Designing a minibinder against a Staphylococcaceae sigma-70 family factor

The surface this binder covers is mostly helical, a stretch of leucine, isoleucine and valine side chains bordered by acidic and basic residues. It belongs to a sigma-70 family RNA polymerase sigma factor from Staphylococcaceae, and the sequence used may be just one domain of that protein. The binder has 94 residues and meets the target with two helices. Every structure and binding effect described here is calculated, and none has been measured.

Target sequence: MKEYTPKDVIGMMRTYSDDIKMRDRLKREYEEERNASSVSAAQYGIESVMPHGNGVSNPTQKAAEQLLLQYGALERVQAKIDFIDERSKRIHKNQHIVTLALRLEGETCQYIANILEVKRTRVQNIINEMAQLMCKNDEEYRLYCAKKNINPIY

Starting binder sequence: EEEEEEEDDDDDDDKRQLKILKRRAEELKKMIEELEEMVEKYEELIAEAGGGSPSIIEELEDEYDYYARRLYRAKVALNYFEKKIKKIEKKLEE

Backbone model:
Amino acid sequence: MKEYTPKDVIGMMRTYSDDIKMRDRLKREYEEERNASSVSAAQYGIESVMPHGNGVSNPTQKAAEQLLLQYGALERVQAKIDFIDERSKRIHKNQHIVTLALRLEGETCQYIANILEVKRTRVQNIINEMAQLMCKNDEEYRLYCAKKNINPIY
Amino acid sequence: EEEEEEEDDDDDDDKRQLKILKRRAEELKKMIEELEEMVEKYEELIAEAGGGSPSIIEELEDEYDYYARRLYRAKVALNYFEKKIKKIEKKLEE
């Protein structure tokens, strides 16, 4: 799991909904490019697997280069999503879970504040508390759980 | 001149909040139905993938977990909204 600061995590919660959409788009583009290459090979049979002419646009080479670029972008986006997905399991207070649910679905802090009937600053404090909890290392998290008399979520 | 008790203004704010909460609760119910369908979809895909590539199975389990976590959070949020709706409705009755 990549390490992030609480400030990083606050930003990652803010962009999470967009990151999911980006991840889904990159996955679709990856599968479409992969399928197009497979269909092209099947259409031409054995001749399609022979070396292609180097002097012309090479769809297989272009597809491979595009897949490498998409994989890099996908990996970076997926790392942020994975961190939030894993560490959000630590959130146990109902008001915090509601805040998290709305934030991760793309709602603004002001909207969340209106729903919860609290000030925007209270929502910001809840988000900061969640980010700090998500950033605790294993020892810190186990100590936190012991203090709160809760079982650690792995 | 002293104004009448502003209880009617408080009721208008409560009625507005109730409308917002009810609309959002309906959106959450629809989201929960969609998430339940996605969880069920990936449960079936994982069962069908038995004996397949470990990396493919791991990807399917990751998707399952993603939707299951969203489903859990949506249910917690819906329960929270339903409790607030009941509280406001009770307040408006008196």
């Amino acid at each position: 799991m990549k390490e992030y600061t609480p400030k990083d995590v606050i930003g990652m919660m803010r962009t999470y909904s967009d990151d999911i959409k980006m991840r889904d788009r990159l996955k679709r583009e990856y599968e479409e490019e992969r399928n197009a290459s497979s269909v092209s090979a099947a259409q031409y049979g054995i001749e399609s697997v022979m070396p292609h002419g180097n002097g012309v646009s090479n769809p297989t080479q272009k597809a491979a280069e595009q897949l490498l670029l998409q994989y890099g972008a996908l990996e970076r986006v997926q790392a942020k999503i994975d961190f939030i997905d894993e560490r959000s399991k630590r959130i146990h207070k109902n008001q915090h879970i509601v805040t998290l649910a709305l934030r991760l679905e793309g709602e603004t802090c002001q909207y969340i504040a209106n729903i919860l009937e609290v000030k925007r600053t209270r929502v910001q404090n809840i988000i900061n508390e969640m980010a700090q909890l998500m950033c605790k290392n294993d020892e810190e998290y186990r100590l936190y759980c012991a203090k709160k008399n809760i079982n650690p979520i792995y | 001149e002293e104004e009448e008790e502003e209880e009617d203004d408080d009721d208008d704010d409560d009625k507005r909040q109730l409308k917002i909460l009810k609309r959002r609760a309906e959106e959450l119910k629809k989201m929960i139905e969609e998430l339940e369908e996605m969880v069920e979809k990936y449960e079936e895909l994982i069962a069908e993938a038995g004996g397949g590539s470990p990396s493919i199975i791991e990807e399917l389990e990751d998707e399952y977990d993603y939707y299951a976590r969203r489903l859990y959070r949506a249910k917690v949020a819906l329960n929270y909204f339903e409790k607030k709706i009941k509280k406001i409705e009770k307040k408006l009755e008196e």

Each round mutates the best design so far and is compared with it. All mutations are in the binder.

Round 1. What does R73M, in the second helix, do to binding? Prediction: It is expected to weaken binding, so the starting design stays. Binder Arg73 lies against target Ile97, Leu100 and Ala101, while methionine keeps Leu100 and Ala101 but loses Ile97. Arginine has a long hydrocarbon stem beneath its charged tip, and it may cover this nonpolar patch better than the shorter methionine does.

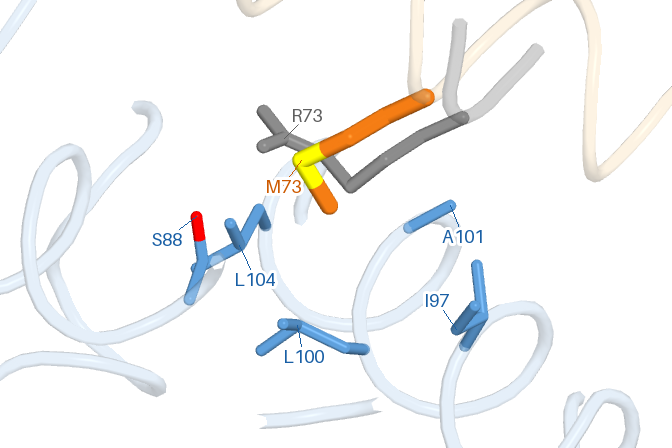
R73M is shown with target Ser88, Ile97, Leu100, Ala101 and Leu104, with the old side chain gray, the new one orange and target residues blue, as in all the close-ups. These views use one predicted model apiece and draw its polar contacts as dashes; a bond that most other predictions lack is treated as absent in the text.

Round 2. How does R70Y, one turn earlier on that helix, fare? Prediction: The calculation disfavors it, and it is dropped. Binder Arg70 forms a salt bridge with target Glu105. The tyrosine variant cannot be placed reliably on the target, so its contacts are unknown. A stiff, neutral ring may suit this spot less well than a flexible, charged chain.

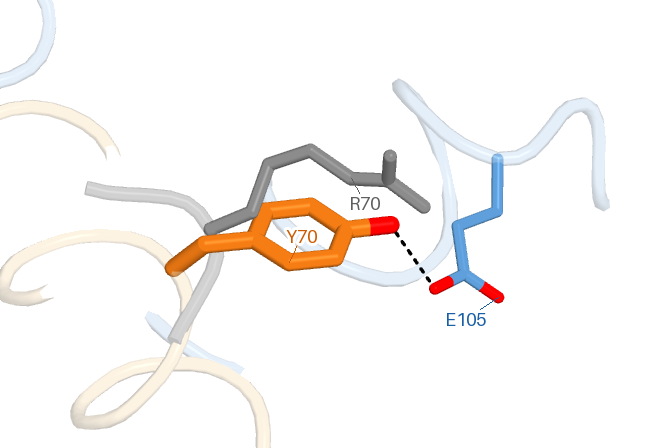
R70Y is shown with target Glu105.

Round 3. What follows from Y66D, also in the second helix? Prediction: Binding is expected to be much weaker, and Tyr66 stays. The binder's tyrosine rests against target Ile20, whereas the aspartate variant has no dependable bound structure. Aspartate offers little nonpolar surface and would bring a negative charge near target Asp85, either of which could explain the loss.

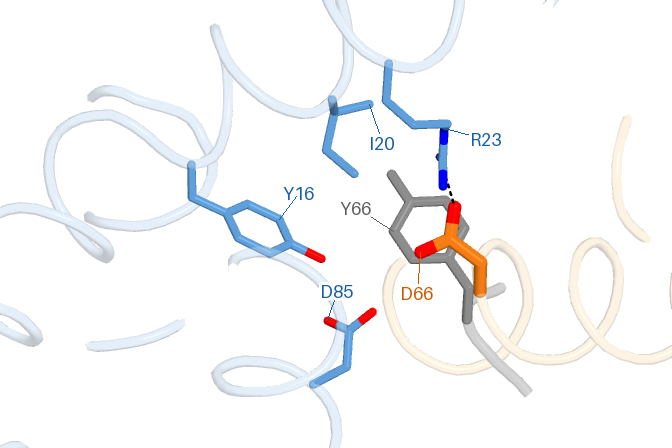
Y66D is shown with target Tyr16, Ile20, Arg23 and Asp85.

Round 4. How does Y80H, farther along the second helix, compare? Prediction: It is strongly disfavored by the calculation and is discarded. Binder Tyr80 sits against target Val98 and Leu116. With histidine, the binder's position on the target becomes uncertain. The smaller, more polar ring is probably a poor partner for these hydrophobic side chains.

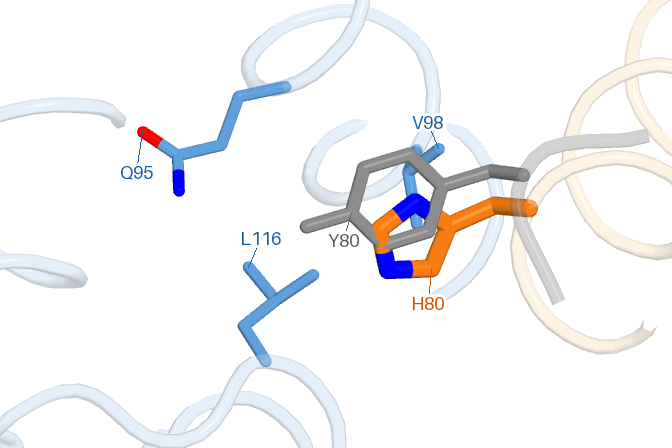
Y80H is shown with target Gln95, Val98 and Leu116.

Round 5. What happens when Q17F in the first helix is combined with Y66H in the second? Prediction: The pair is expected to boost binding greatly, and this variant becomes the best design so far. Binder Gln17 hydrogen-bonds to the backbone of target Asn114 and Ile115 and touches Glu117. Phenylalanine gives up the hydrogen bonding and lays its ring against Ile115 and Glu117. At binder position 66, tyrosine's contact with target Ile20 gives way to a histidine that nestles against target Asp85 and hydrogen-bonds to it and to target Arg23. Histidine can both donate and accept hydrogen bonds, which plausibly suits a site with an acid and a base.

Other contacts shift too. Binder Arg73 gains target Leu104, and binder Tyr80 gains target Ile115, which binder Leu21 loses. Binder Arg70 loses its salt bridge to target Glu105 and ends up near the like charge of target Arg23. Because the mutations arrive together, neither can be given the credit alone.

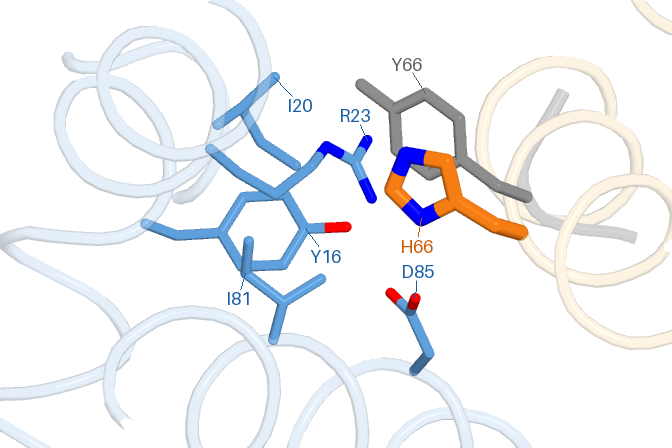
Y66H is shown with target Tyr16, Ile20, Arg23, Ile81 and Asp85.

Round 6. What is the effect of R24H, in the first helix? Prediction: This variant is expected to be a stronger binder, and it takes over as the best design so far, carrying Q17F and Y66H with it. Binder Arg24 makes a salt bridge with Glu107, in a target loop. Histidine lies against both Glu107 and target Tyr111 and hydrogen-bonds to the tyrosine. A close-fitting polar ring seems to be worth more here than a charge pair, which may contribute little when exposed to water.

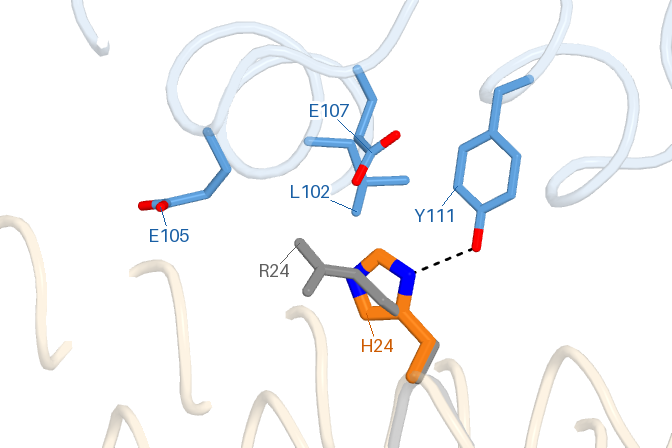
R24H is shown with target Leu102, Glu105, Glu107 and Tyr111.

Round 7. How do H66D and Y80H fare together? Prediction: The calculation strongly disfavors the pair, and neither is kept. In the best design so far, binder His66 touches target Ile20 and Asp85 and hydrogen-bonds to target Arg23 and Asp85. Binder Tyr80 contacts target Val98, Ile115 and Leu116 and hydrogen-bonds to the Ile115 backbone. The variant yields no trustworthy complex, and this round cannot divide the loss between its mutations.

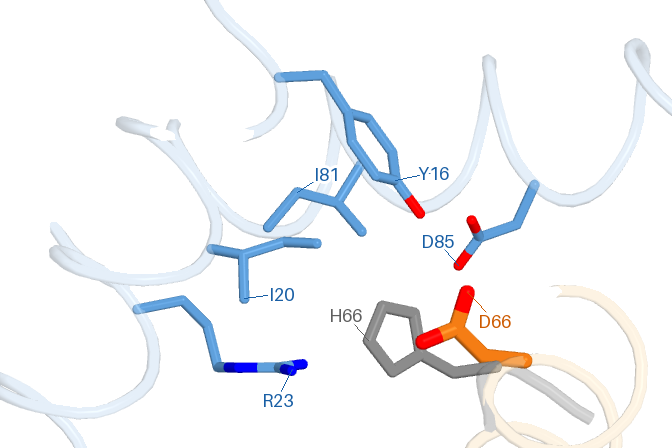
H66D is shown with target Tyr16, Ile20, Arg23, Ile81 and Asp85, with the variant laid onto the earlier design's pose.

Round 8. What does F81I, in the second helix, change? Prediction: Binding is expected to diminish, so Phe81 remains. The binder's phenylalanine spans target Leu102 and Ile115, but isoleucine reaches only Ile115. Elsewhere, binder Phe17 trades target Glu117 for Tyr111, binder Lys87 gains a salt bridge to Glu117, and binder Arg73 loses a hydrogen bond to target Ser88. Hydrophobic character alone appears insufficient at position 81, where the ring's reach probably matters.

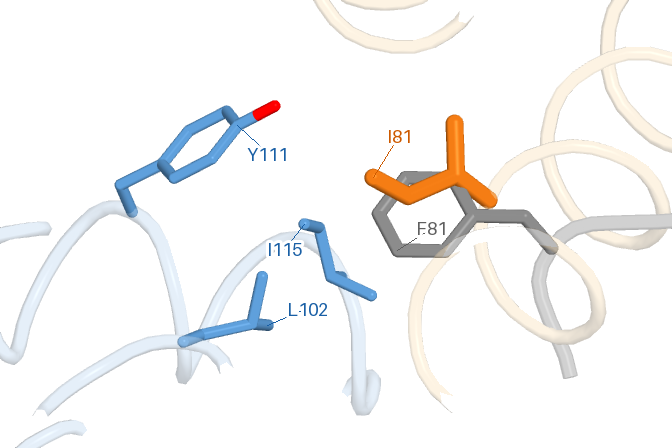
F81I is shown with target Leu102, Tyr111 and Ile115.

Round 9. How does Y80H behave alone in the best design so far? Prediction: The variant is expected to be a far weaker binder and is set aside. As in round 4, no reliable complex emerges. Histidine probably cannot match tyrosine's coverage of target Val98, Ile115 and Leu116, and it may be too short to reach the Ile115 backbone.

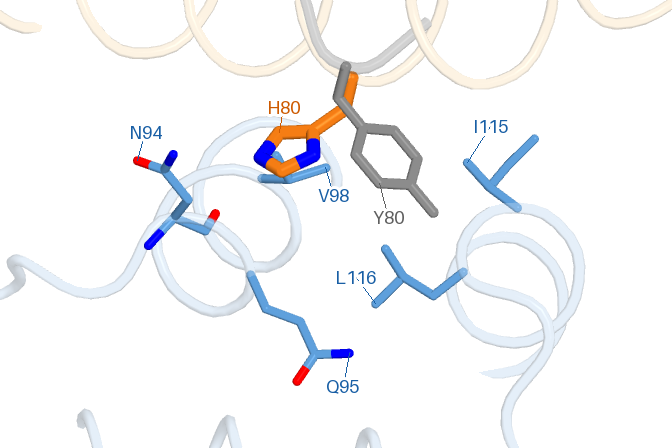
Y80H is shown with target Asn94, Gln95, Val98, Ile115 and Leu116, with the variant laid onto the earlier design's pose.

Round 10. What comes of I20Q, in the first helix? Prediction: Computed binding is about the same, and the binder keeps Ile20. Both isoleucine and glutamine lean against target Tyr111. Glutamine's methylene groups may supply enough surface for this contact, which suggests that the position tolerates some polarity.

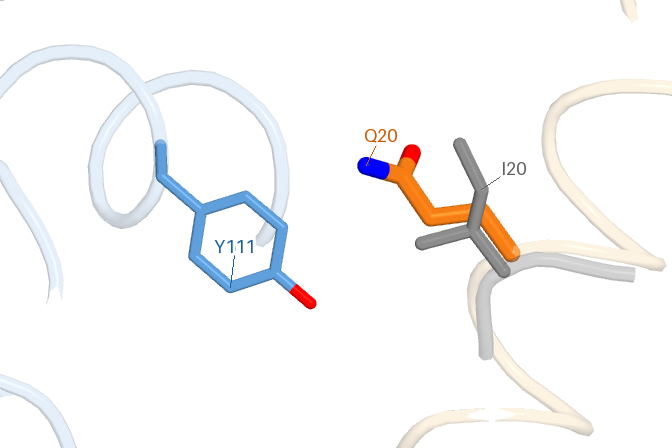
I20Q is shown with target Tyr111.

Round 11. What does H66D do by itself? Prediction: It is expected to weaken binding sharply, and His66 is retained. Histidine touches target Ile20 and links target Arg23 and Asp85, while the aspartate variant has no well-defined placement. Aspartate could in principle pair with the arginine, but repulsion from Asp85 and the loss of a ring may outweigh that. The same reasoning fits round 3.

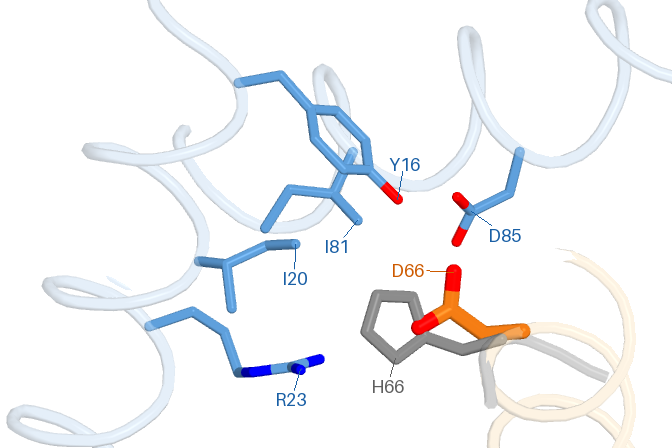
H66D is shown with target Tyr16, Ile20, Arg23, Ile81 and Asp85, with the variant laid onto the earlier design's pose.

Round 12. How does R70Y fare now that binder Arg70 lies near target Arg23? Prediction: The calculation disfavors it heavily, and Arg70 stays. Removing a like-charge pairing might seem helpful, yet the variant again cannot be placed with confidence. There is no longer a salt bridge to target Glu105 to lose, so the contacts do not explain the result. A poor fit of the ring remains a possibility in both rounds.

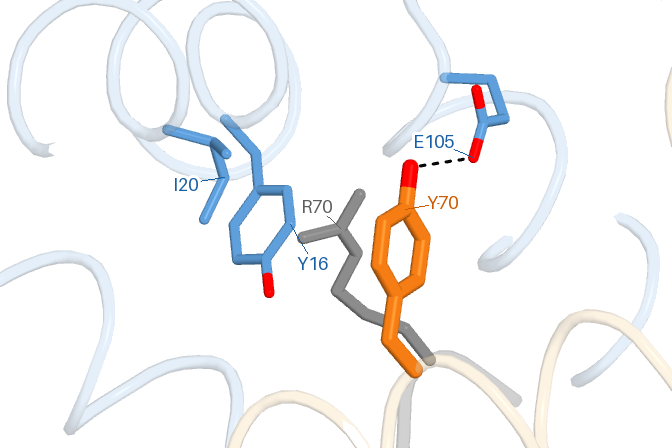
R70Y is shown with target Tyr16, Ile20 and Glu105.

Round 13. What is the effect of R23A, in the binder's first helix? Prediction: Expected binding is essentially unchanged, and the mutation is not carried forward. Neither the arginine nor the alanine makes a lasting contact with the target, which is probably why shortening this side chain matters so little.

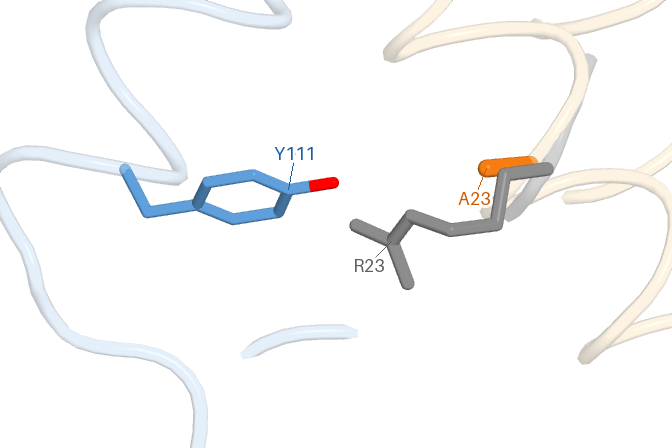
R23A is shown with target Tyr111.

Round 14. How does K84R, late in the second helix, compare? Prediction: The variant is expected to be a weaker binder, so Lys84 stays. Both side chains lie against target Glu117 and form a salt bridge with it. Arginine adds a hydrogen bond to the target's Ile115 backbone, and binder Lys87 gains a salt bridge to Glu117, but binder Phe17 loses its contact with that glutamate. The bulkier arginine may disturb the local fit, although the contacts give no clear explanation.

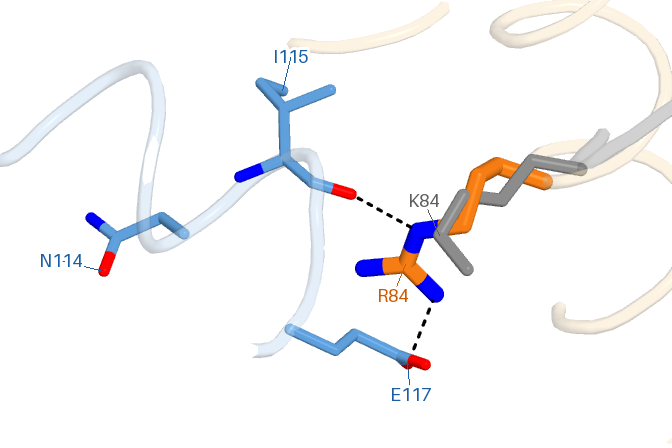
K84R is shown with target Asn114, Ile115 and Glu117.

Round 15. What do I57L and A77L, both in the second helix, do together? Prediction: The calculation has no clear preference, and neither is adopted. Binder position 57 makes no persistent target contact with either side chain. Binder Ala77 only grazes target Val98 and Ala101, while leucine settles against Ala101 and Leu102. There seems to be room for a larger side chain, but the added contact brings no predicted gain in this pairing.

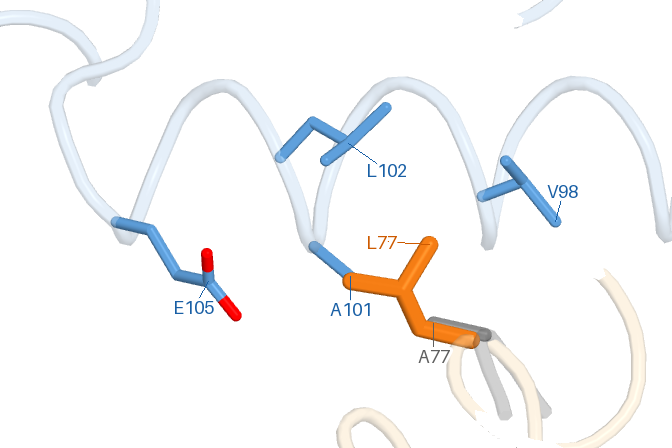
A77L is shown with target Val98, Ala101, Leu102 and Glu105.

Round 16. What does E59Y, early in the second helix, do? Prediction: Modelled binding stays about level, and Glu59 remains. The binder's glutamate has no regular partner on the target, and tyrosine merely brushes target Lys27. A ring at the rim of the interface probably buries too little surface to matter.

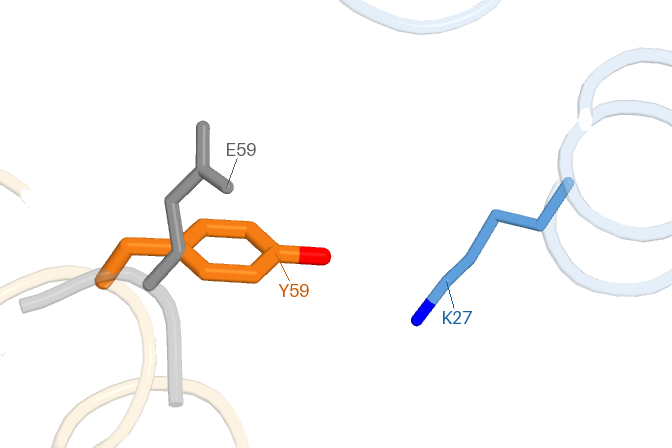
E59Y is shown with target Lys27.

Round 17. How does F17H, in the first helix, fare? Prediction: It is expected to diminish binding, and Phe17 is kept. The binder's phenylalanine now covers target Asn114, Ile115 and Glu117. Histidine keeps Ile115 and Glu117 and adds a hydrogen bond to the glutamate, but loses Asn114. A broad nonpolar ring appears to serve this site better than an extra polar bond.

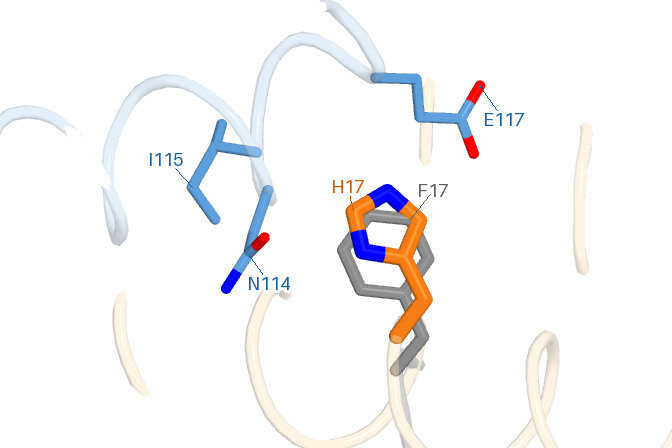
F17H is shown with target Asn114, Ile115 and Glu117.

The best design overall is the one from round 6, carrying Q17F, R24H and Y66H. Its interface is modelled with confidence, and its predicted binding is much stronger than that of the starting design.

Final binder sequence: EEEEEEEDDDDDDDKRFLKILKRHAEELKKMIEELEEMVEKYEELIAEAGGGSPSIIEELEDEYDHYARRLYRAKVALNYFEKKIKKIEKKLEE

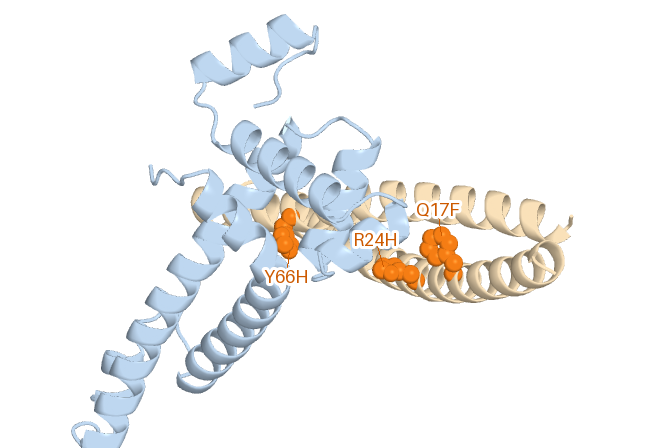
The whole final complex is shown with the target pale blue, the binder pale orange and the side chains that differ from the start as orange spheres.

On the target's hydrophobic patch, the predictions favor large side chains with long reach. These are binder Tyr80 against target Val98, Ile115 and Leu116, binder Phe81 across target Leu102 and Ile115, and binder Arg73 along target Leu100, Ala101 and Leu104. Binder Phe17 extends this cover over target Asn114 to Glu117.

At the polar borders, the predictions favor histidine at binder position 24, beside target Glu107 and Tyr111. The best design also has histidine at 66, between target Arg23 and Asp85, though its advantage over tyrosine is seen only together with Q17F. Lysine is preferred to arginine at 84, opposite target Glu117, and arginine to tyrosine at 70. Binder positions 20, 23 and 59, and the pair 57 and 77, tolerate the mutations tried without gaining from them.

The calculations argue most strongly against aspartate at 66, histidine at 80 and tyrosine at 70, and also against the smaller replacements tried at 17, 73 and 81. On this target, they reward an added hydrogen bond less reliably than a side chain that fits and covers its site.